Researcher: The target is a DUF4325 domain-containing protein from Acidithiobacillus.

Target sequence: MTTSTGIFRVRMRSQFPMATRLNGMDAREYLLSMLREHDVVVLDFENSAPTPSFADECVGRLAQTLGFGSFKSRIRMANVPSPAKPLIKHVVMRRTREVAVP

Starting minibinder: SKELQKTKESYKVAQEAKKEIEEIIKEYSGEKALRKAINVLKKKLAKAKKLGLKQIAFLLQVAINAAGQGTAEDIVDNLNVILDFLQSTIDFLQ

The predicted pose of the binder on its target:
Amino acid sequence: MTTSTGIFRVRMRSQFPMATRLNGMDAREYLLSMLREHDVVVLDFENSAPTPSFADECVGRLAQTLGFGSFKSRIRMANVPSPAKPLIKHVVMRRTREVAVP
Amino acid sequence: SKELQKTKESYKVAQEAKKEIEEIIKEYSGEKALRKAINVLKKKLAKAKKLGLKQIAFLLQVAINAAGQGTAEDIVDNLNVILDFLQSTIDFLQ
């Protein structure tokens, strides 16, 4: 069979230092590699908030790379602390809004 | 009018926070100057909490935390993302 299937869960706090832009870039590269092998990747934040630069580089730029439609269908968020949800939404929307230029 | 008052206070606090964070980024030159700016942000945080401005209080807390940890580059990176979000909030509140 030739298709990637299934749902893969990444424990973000356990697997990455969720601080700095550089660490965000490393995390994004890992998530992209998991997307080559799985239809859906779940980002489980384990009730821990990333720093703003990590969130932007890891999640915001992931959304930019995939495009908003593919990001919505292939990336799930889990256990994001409520106060951090608007920041994550902001970086995703910021990075994908600018791509829709005709 | 209660909603209007809250919107006006949100706009005012967001603008003040933006200016203070811009000063940190612009004038980041030493630990003493940074600590003074952090204290101003803490006063704005207390005001935001008193006024029930939960999103602004969150952003201020994140800014205060970011200013205390990491390299100068990490601090500026974090503060720039916060500034961008504050600007979006300000634009929405106009």
């Amino acid at each position: 069979m030739t298709t990637s299937t299934g749902i893969f869960r990444v424990r973000m706090r356990s697997q990455f230092p969720m601080a700095t832009r550089l660490n965000g870039m490393d995390a994004r590269e890992y998530l992209l590699s998991m997307l080559r092998e799985h239809d859906v990747v779940v980002l489980d934040f384990e009730n821990s908030a990333p720093t703003p630069s990590f969130a932007d580089e890891c999640v915001g730029r992931l959304a930019q790379t995939l495009g908003f439609g593919s990001f919505k269908s292939r990336i799930r968020m889990a256990n994001v602390p409520s106060p951090a949800k608007p920041l994550i939404k902001h970086v995703v929307m910021r990075r994908t809004r600018e791509v829709a230029v005709p | 009018s209660k909603e209007l008052q809250k919107t006006k206070e949100s706009y005012k606090v967001a603008q003040e926070a933006k200016k203070e964070i811009e000063e940190i980024i612009k004038e980041y030159s030493g630990e003493k100057a940074l600590r003074k700016a952090i204290n101003v942000l803490k006063k704005k945080l207390a005001k935001a909490k008193k006024l029930g401005l939960k999103q602004i209080a969150f952003l201020l807390q994140v800014a205060i935390n970011a200013a205390g940890q990491g390299t100068a580059e990490d601090i500026v990176d974090n503060l720039n993302v916060i500034l961008d979000f504050l600007q979006s909030t300000i634009d929405f509140l106009q």

Modeller: All structures and binding outcomes here are computed predictions, not measurements.

Researcher: If the binder takes D77L and N78W, does binding suffer?

Modeller: Yes, predicted binding suffers. Binder Asp77 loses its salt bridge to target Arg21, and Asn78 its hydrogen bonds to target Ser53. In a different pose, Leu77 rests on the target's Pro52 and Ser53, and Trp78 on its Pro52 and Leu87. Greasy contacts seem a poor substitute for those polar ones.

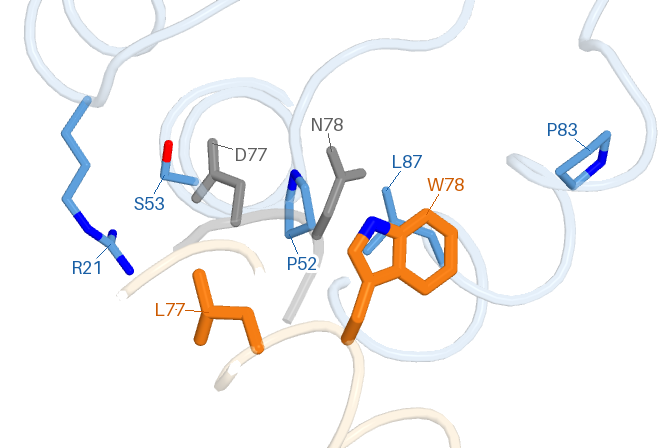
N78W and D77L near target Arg21, Pro52 and Ser53, with the old binder overlaid on the new pose, old side chains gray, new ones orange and target residues blue. Here and below, any dashes link polar atoms that lie close in one sampled model; a bond that most other predictions lack is treated as absent in the text.

Researcher: Determine whether binding rises after D77Q and F85L.

Modeller: No, it is predicted to fall sharply, and no reliable pose emerges. Glutamine lacks the charge that pairs with target Arg21, while leucine may cover target Pro86, Leu87 and His90 less well than the phenyl ring.

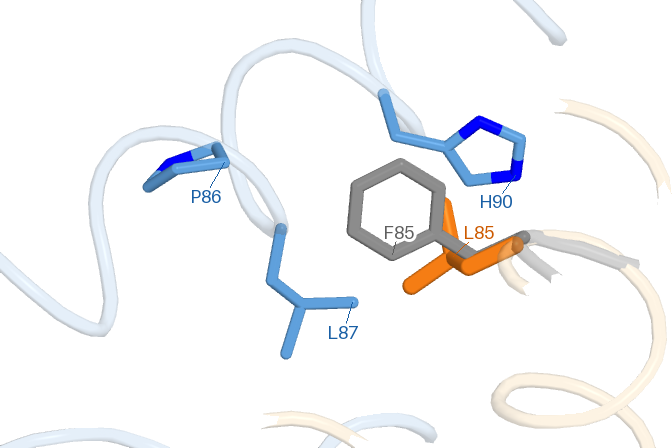
F85L overlaid on the earlier pose, beside target Pro86, Leu87 and His90.

Researcher: Predict the effect of E31I and Q55L on complex formation.

Modeller: It is predicted to be disfavoured. Neither original residue holds a steady contact, and Leu55 gains one with target Pro102, so the contacts don't explain the decline.

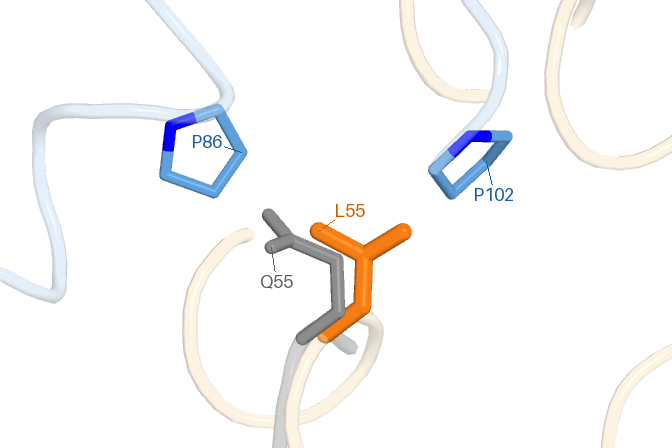
Q55L with target Pro86 and Pro102.

Researcher: Do D77E and F85D compromise binding relative to the current lead?

Modeller: Yes, severely in the prediction, with no dependable pose. Glu77 keeps the charge but lengthens its reach. Asp85 puts a charge where a ring lay against target Pro86 and Leu87, probably a costly place to bury one.

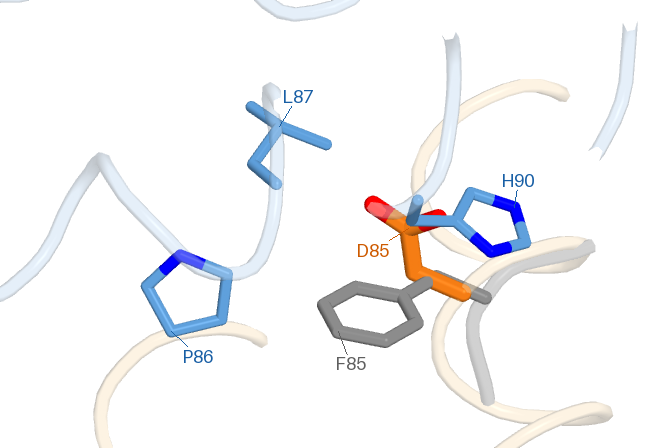
F85D overlaid on the earlier pose, beside target Pro86, Leu87 and His90.

Researcher: K32I with I56L would impair recognition of the target. True?

Modeller: True, modelled recognition is greatly impaired. Neither position steadily touches the target before or after, so the contacts offer no explanation.

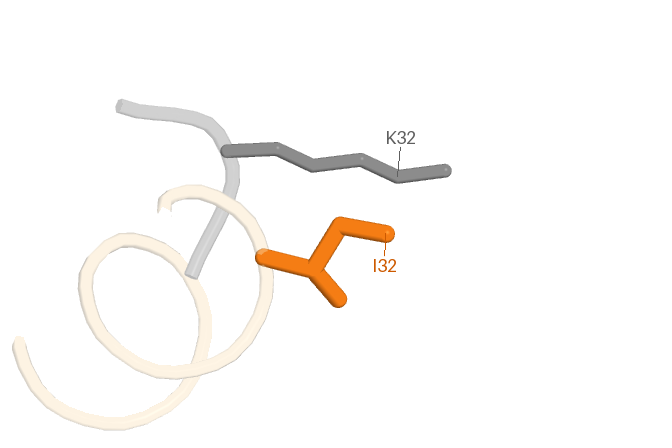
K32I, with the old binder overlaid on the new pose.

Researcher: If the next step makes F58V and N78Q, does binding suffer?

Modeller: No, predicted binding improves greatly, and this becomes the current lead. The smaller Val58 keeps target Pro83 but releases Ala84. The longer Gln78 leaves target Pro52, retains the hydrogen bonds to Ser53 and adds one to Thr51. As the pose shifts, binder Val62 moves from target Pro52 to Thr51, binder Gln69 meets target Ala19, and binder Ser88 hydrogen-bonds to target Arg94. The gain may come from this overall reseating.

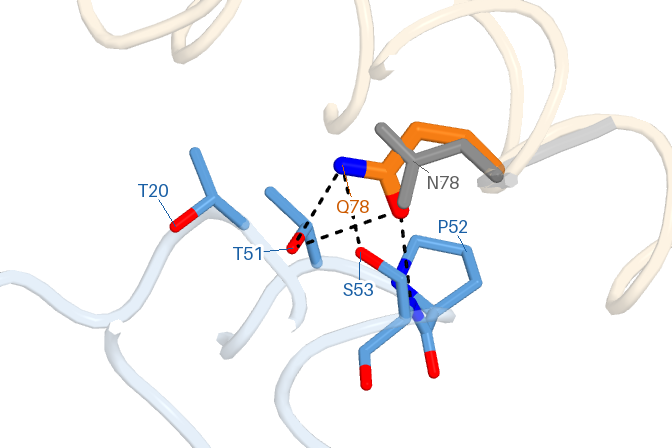
N78Q with target Thr20, Thr51, Pro52 and Ser53.

Researcher: Determine whether binding rises when that lead takes Q69W and V81Y.

Modeller: No, computed binding falls steeply. Trp69 adds contact with target Pro17, and Tyr81 hydrogen-bonds to target Asp56. However, binder Gln78 loses its bond to target Thr51, and the backbone of binder Phe85 its bond to target His90. The bulkier rings may disturb the surrounding fit.

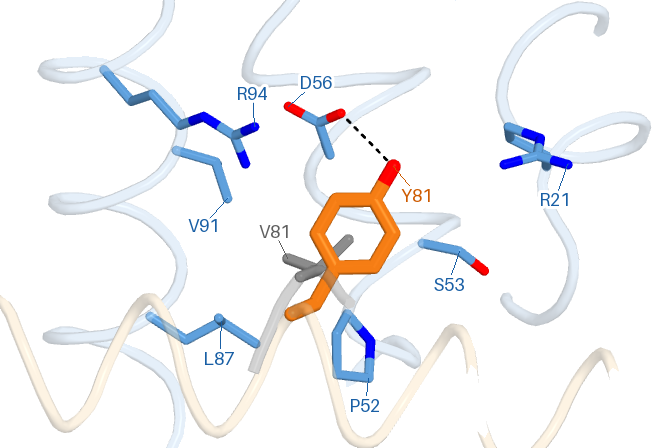
V81Y with target Pro52, Ser53 and Asp56.

Researcher: Predict how D84T and F92L affect complex formation.

Modeller: It is predicted to be strongly disfavoured. Thr84 still hydrogen-bonds to target His90 but, being neutral, loses the salt bridge to target Arg94. Leu92 gives up the ring's contact with target Pro102, and the pose shifts. Either loss could matter.

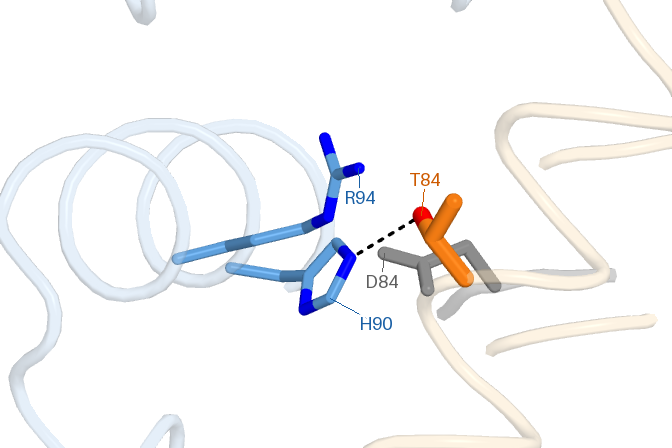
D84T with target His90 and Arg94.

Researcher: Do D77N and Q78M compromise binding?

Modeller: Yes, heavily, and the prediction settles on no trustworthy pose. Asn77 cannot form the salt bridge to target Arg21, and methionine lacks the amide that bonds to target Thr51 and Ser53. Neighbouring polar anchors probably go together.

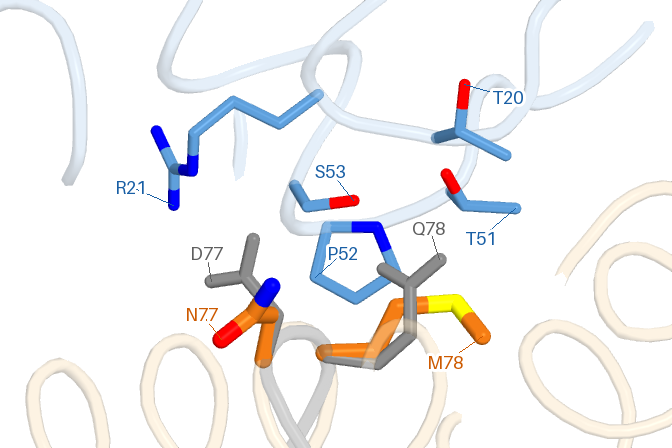
Q78M and D77N overlaid on the earlier pose, near target Arg21, Thr51 and Ser53.

Researcher: G70Q with T89F would impair recognition. True?

Modeller: True, predicted recognition is much poorer. Gly70, in a binder loop, only grazes target Thr20, and neither new residue makes a lasting contact. The pose shifts, parting binder Val62, Gln69 and Val81 from target Thr51, Ala19 and Asp56, respectively. Perhaps the loop needs glycine's flexibility.

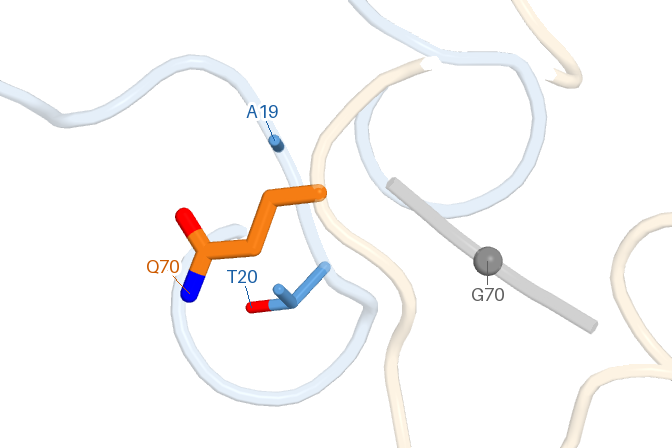
G70Q near target Ala19 and Thr20, with the old binder overlaid on the new pose.

Researcher: If Q69G and D74K are made, does binding suffer?

Modeller: Yes, it is expected to suffer badly. Position 69 loses target Ala19 and position 74 loses target Thr20, apparently loosening the hold on that target loop. Glycine may also weaken the binder's third helix.

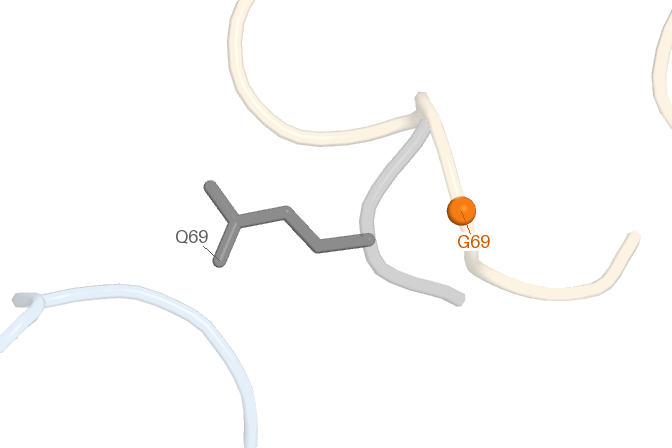
Q69G, with the old binder overlaid on the new pose.

Researcher: Determine whether binding rises after L59P and D74G.

Modeller: No, predicted binding drops sharply, with no convincing pose. Binder Leu59 only brushes target Leu87, while binder Asp74 rests on target Thr20. Both lie in helices, which proline and glycine tend to destabilize, so the fold may be affected.

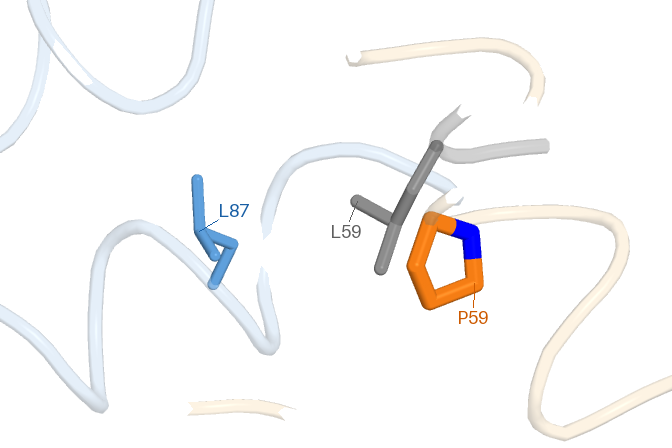
L59P overlaid on the earlier pose, beside target Leu87.

Researcher: Predict the outcome of D77T and Q78D for complex formation.

Modeller: It is strongly disfavoured in the prediction. Thr77 loses the salt bridge to target Arg21. The shorter Asp78 still bonds to target Ser53 but not Thr51, and the pose shifts. Moving the negative charge one position along doesn't seem to replace Asp77.

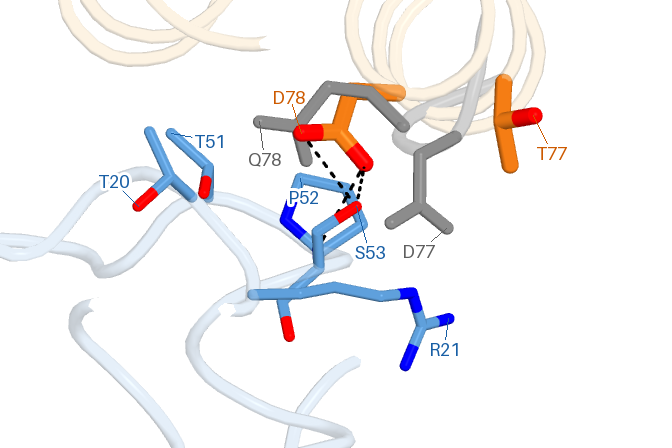
Q78D and D77T with target Arg21, Thr51 and Ser53.

Researcher: Do Q78S and F85Y compromise binding?

Modeller: Yes, modelled binding is far weaker. Tyr85 keeps the phenylalanine's contacts, while Ser78 bonds to target Ser53 but misses Thr51 in a shifted pose. Serine may be too short, though tyrosine's added hydroxyl could also carry a cost.

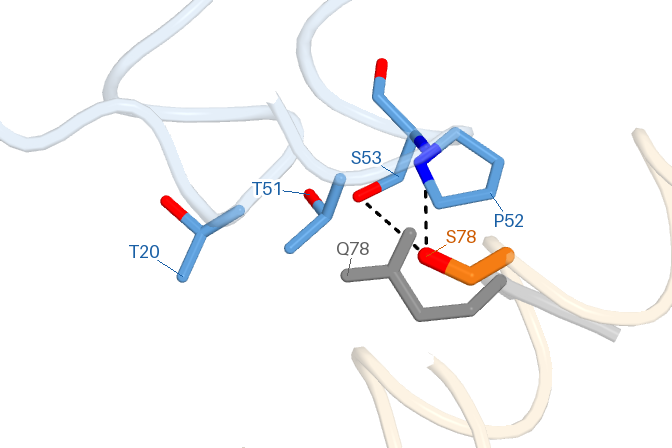
Q78S with target Thr51, Pro52 and Ser53.

Researcher: A63V with F92Y would impair recognition. True?

Modeller: Not true; predicted recognition improves, and both mutations join the current lead. Val63 reaches target Pro52, where alanine had no steady contact, and Tyr92 covers target Val101 as well as Pro102. Target Ala19 also gains contact with binder Ala66 and a backbone hydrogen bond to binder Gln78. These small enlargements seem to fill available space, though their effects can't be separated.

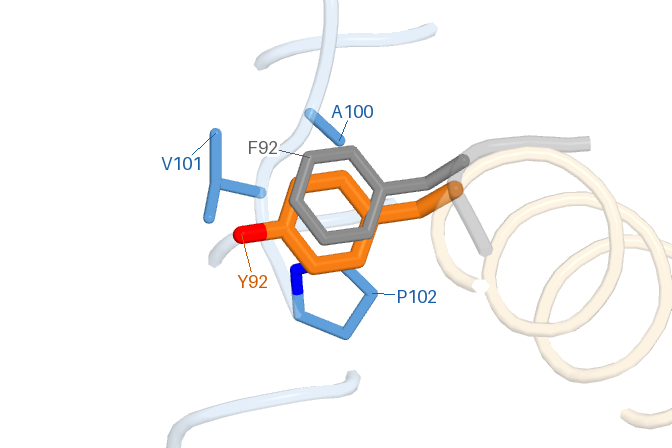
F92Y with target Ala100, Val101 and Pro102.

Researcher: If that lead takes Q78W and F85R, does binding suffer?

Modeller: Yes, predicted binding suffers greatly, leaving no credible pose. Tryptophan probably can't reproduce glutamine's bonds to target Ala19, Thr51 and Ser53, and arginine brings charge to the nonpolar patch at target Pro86 and Leu87.

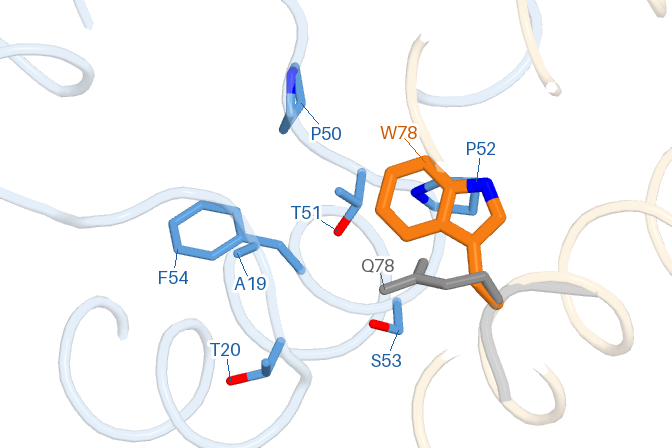
Q78W overlaid on the earlier pose, near target Ala19, Thr51 and Ser53.

Researcher: Determine whether binding rises after V58F and V63I.

Modeller: No, it is predicted to stay about flat, so the lead stands. Phe58 touches target Ala49 and Ala84 besides Pro83, and Ile63 stays on target Pro52. Both sites appear to tolerate larger hydrophobic groups, which casts doubt on F58V as the source of the earlier gain.

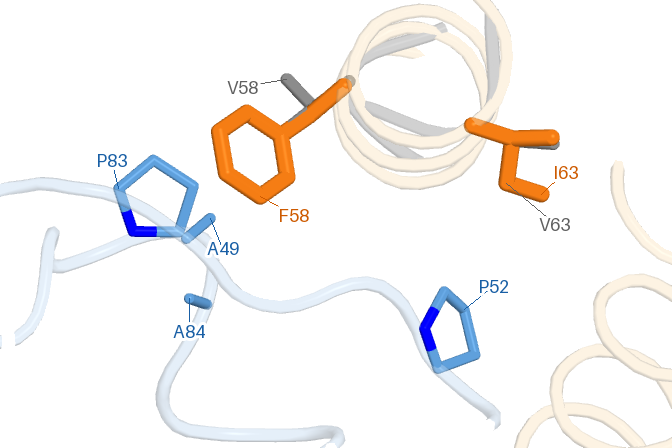
V58F and V63I with target Ala49, Pro52, Pro83 and Ala84.

Researcher: Predict what D77K and T89M do to complex formation.

Modeller: It is expected to be strongly disfavoured. Lys77 loses the salt bridge and may be repelled by target Arg21. Met89 drops the contact that threonine makes with target Pro102 in this lead, and binder Asp74 leaves target Thr20.

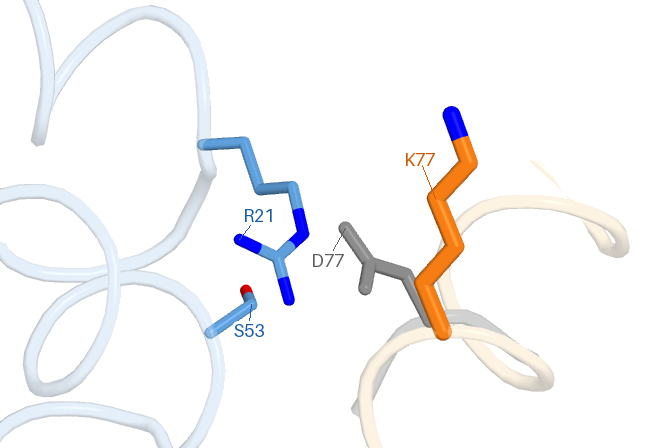
D77K with target Arg21 and Ser53.

Researcher: Do I56L and Q78N compromise binding relative to the current lead?

Modeller: No, predicted binding roughly matches it, and neither is kept. Position 56 still has no steady contact. Asn78 gives up the bonds to target Ala19 and Thr51, but keeps those to Ser53 and rests on Pro52. Glutamine's extra bonds therefore look dispensable here.

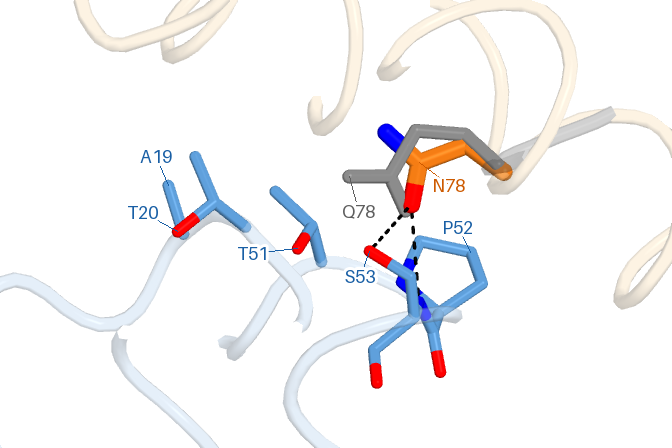
Q78N with target Ala19, Thr51, Pro52 and Ser53.

Researcher: Which design is best overall?

Modeller: The one carrying F58V, A63V, N78Q and F92Y. It is predicted to bind far better than the start, with a confidently modelled interface.

Its sequence: SKELQKTKESYKVAQEAKKEIEEIIKEYSGEKALRKAINVLKKKLAKAKKLGLKQIAVLLQVVINAAGQGTAEDIVDQLNVILDFLQSTIDYLQ

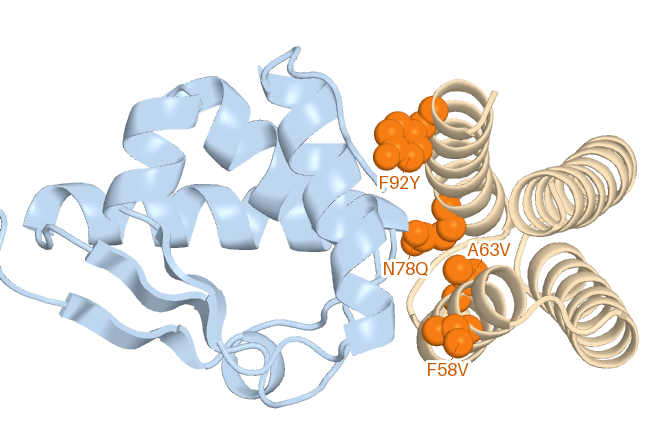
The whole final complex, with the target pale blue, the binder pale orange and side chains that differ from the start as orange spheres.

Researcher: What does this target want from a binder?

Modeller: The mutations come in pairs, so single-position preferences are inferences. On the binder's fourth helix, the predictions favour Asp77 facing target Arg21, Asp84 facing target His90 and Arg94, and an amide at 78, glutamine or asparagine, bonding to target Ser53. They also favour binder Phe85 over target Pro86, Leu87 and His90, and an aromatic at 92, tyrosine in the best design, against target Val101 and Pro102.

Target Pro52 is best surrounded by modest hydrophobic groups: binder Val81, Ile82, and valine or isoleucine at 63. Binder Gln69 and Asp74 cover target Ala19 and Thr20, while position 58 accepts valine or phenylalanine against target Pro83.

The predictions argue against removing the salt bridges, placing bulky side chains at 78 or 81, charging position 85, or putting proline or glycine into the helices. They favour small additions that preserve the existing polar contacts.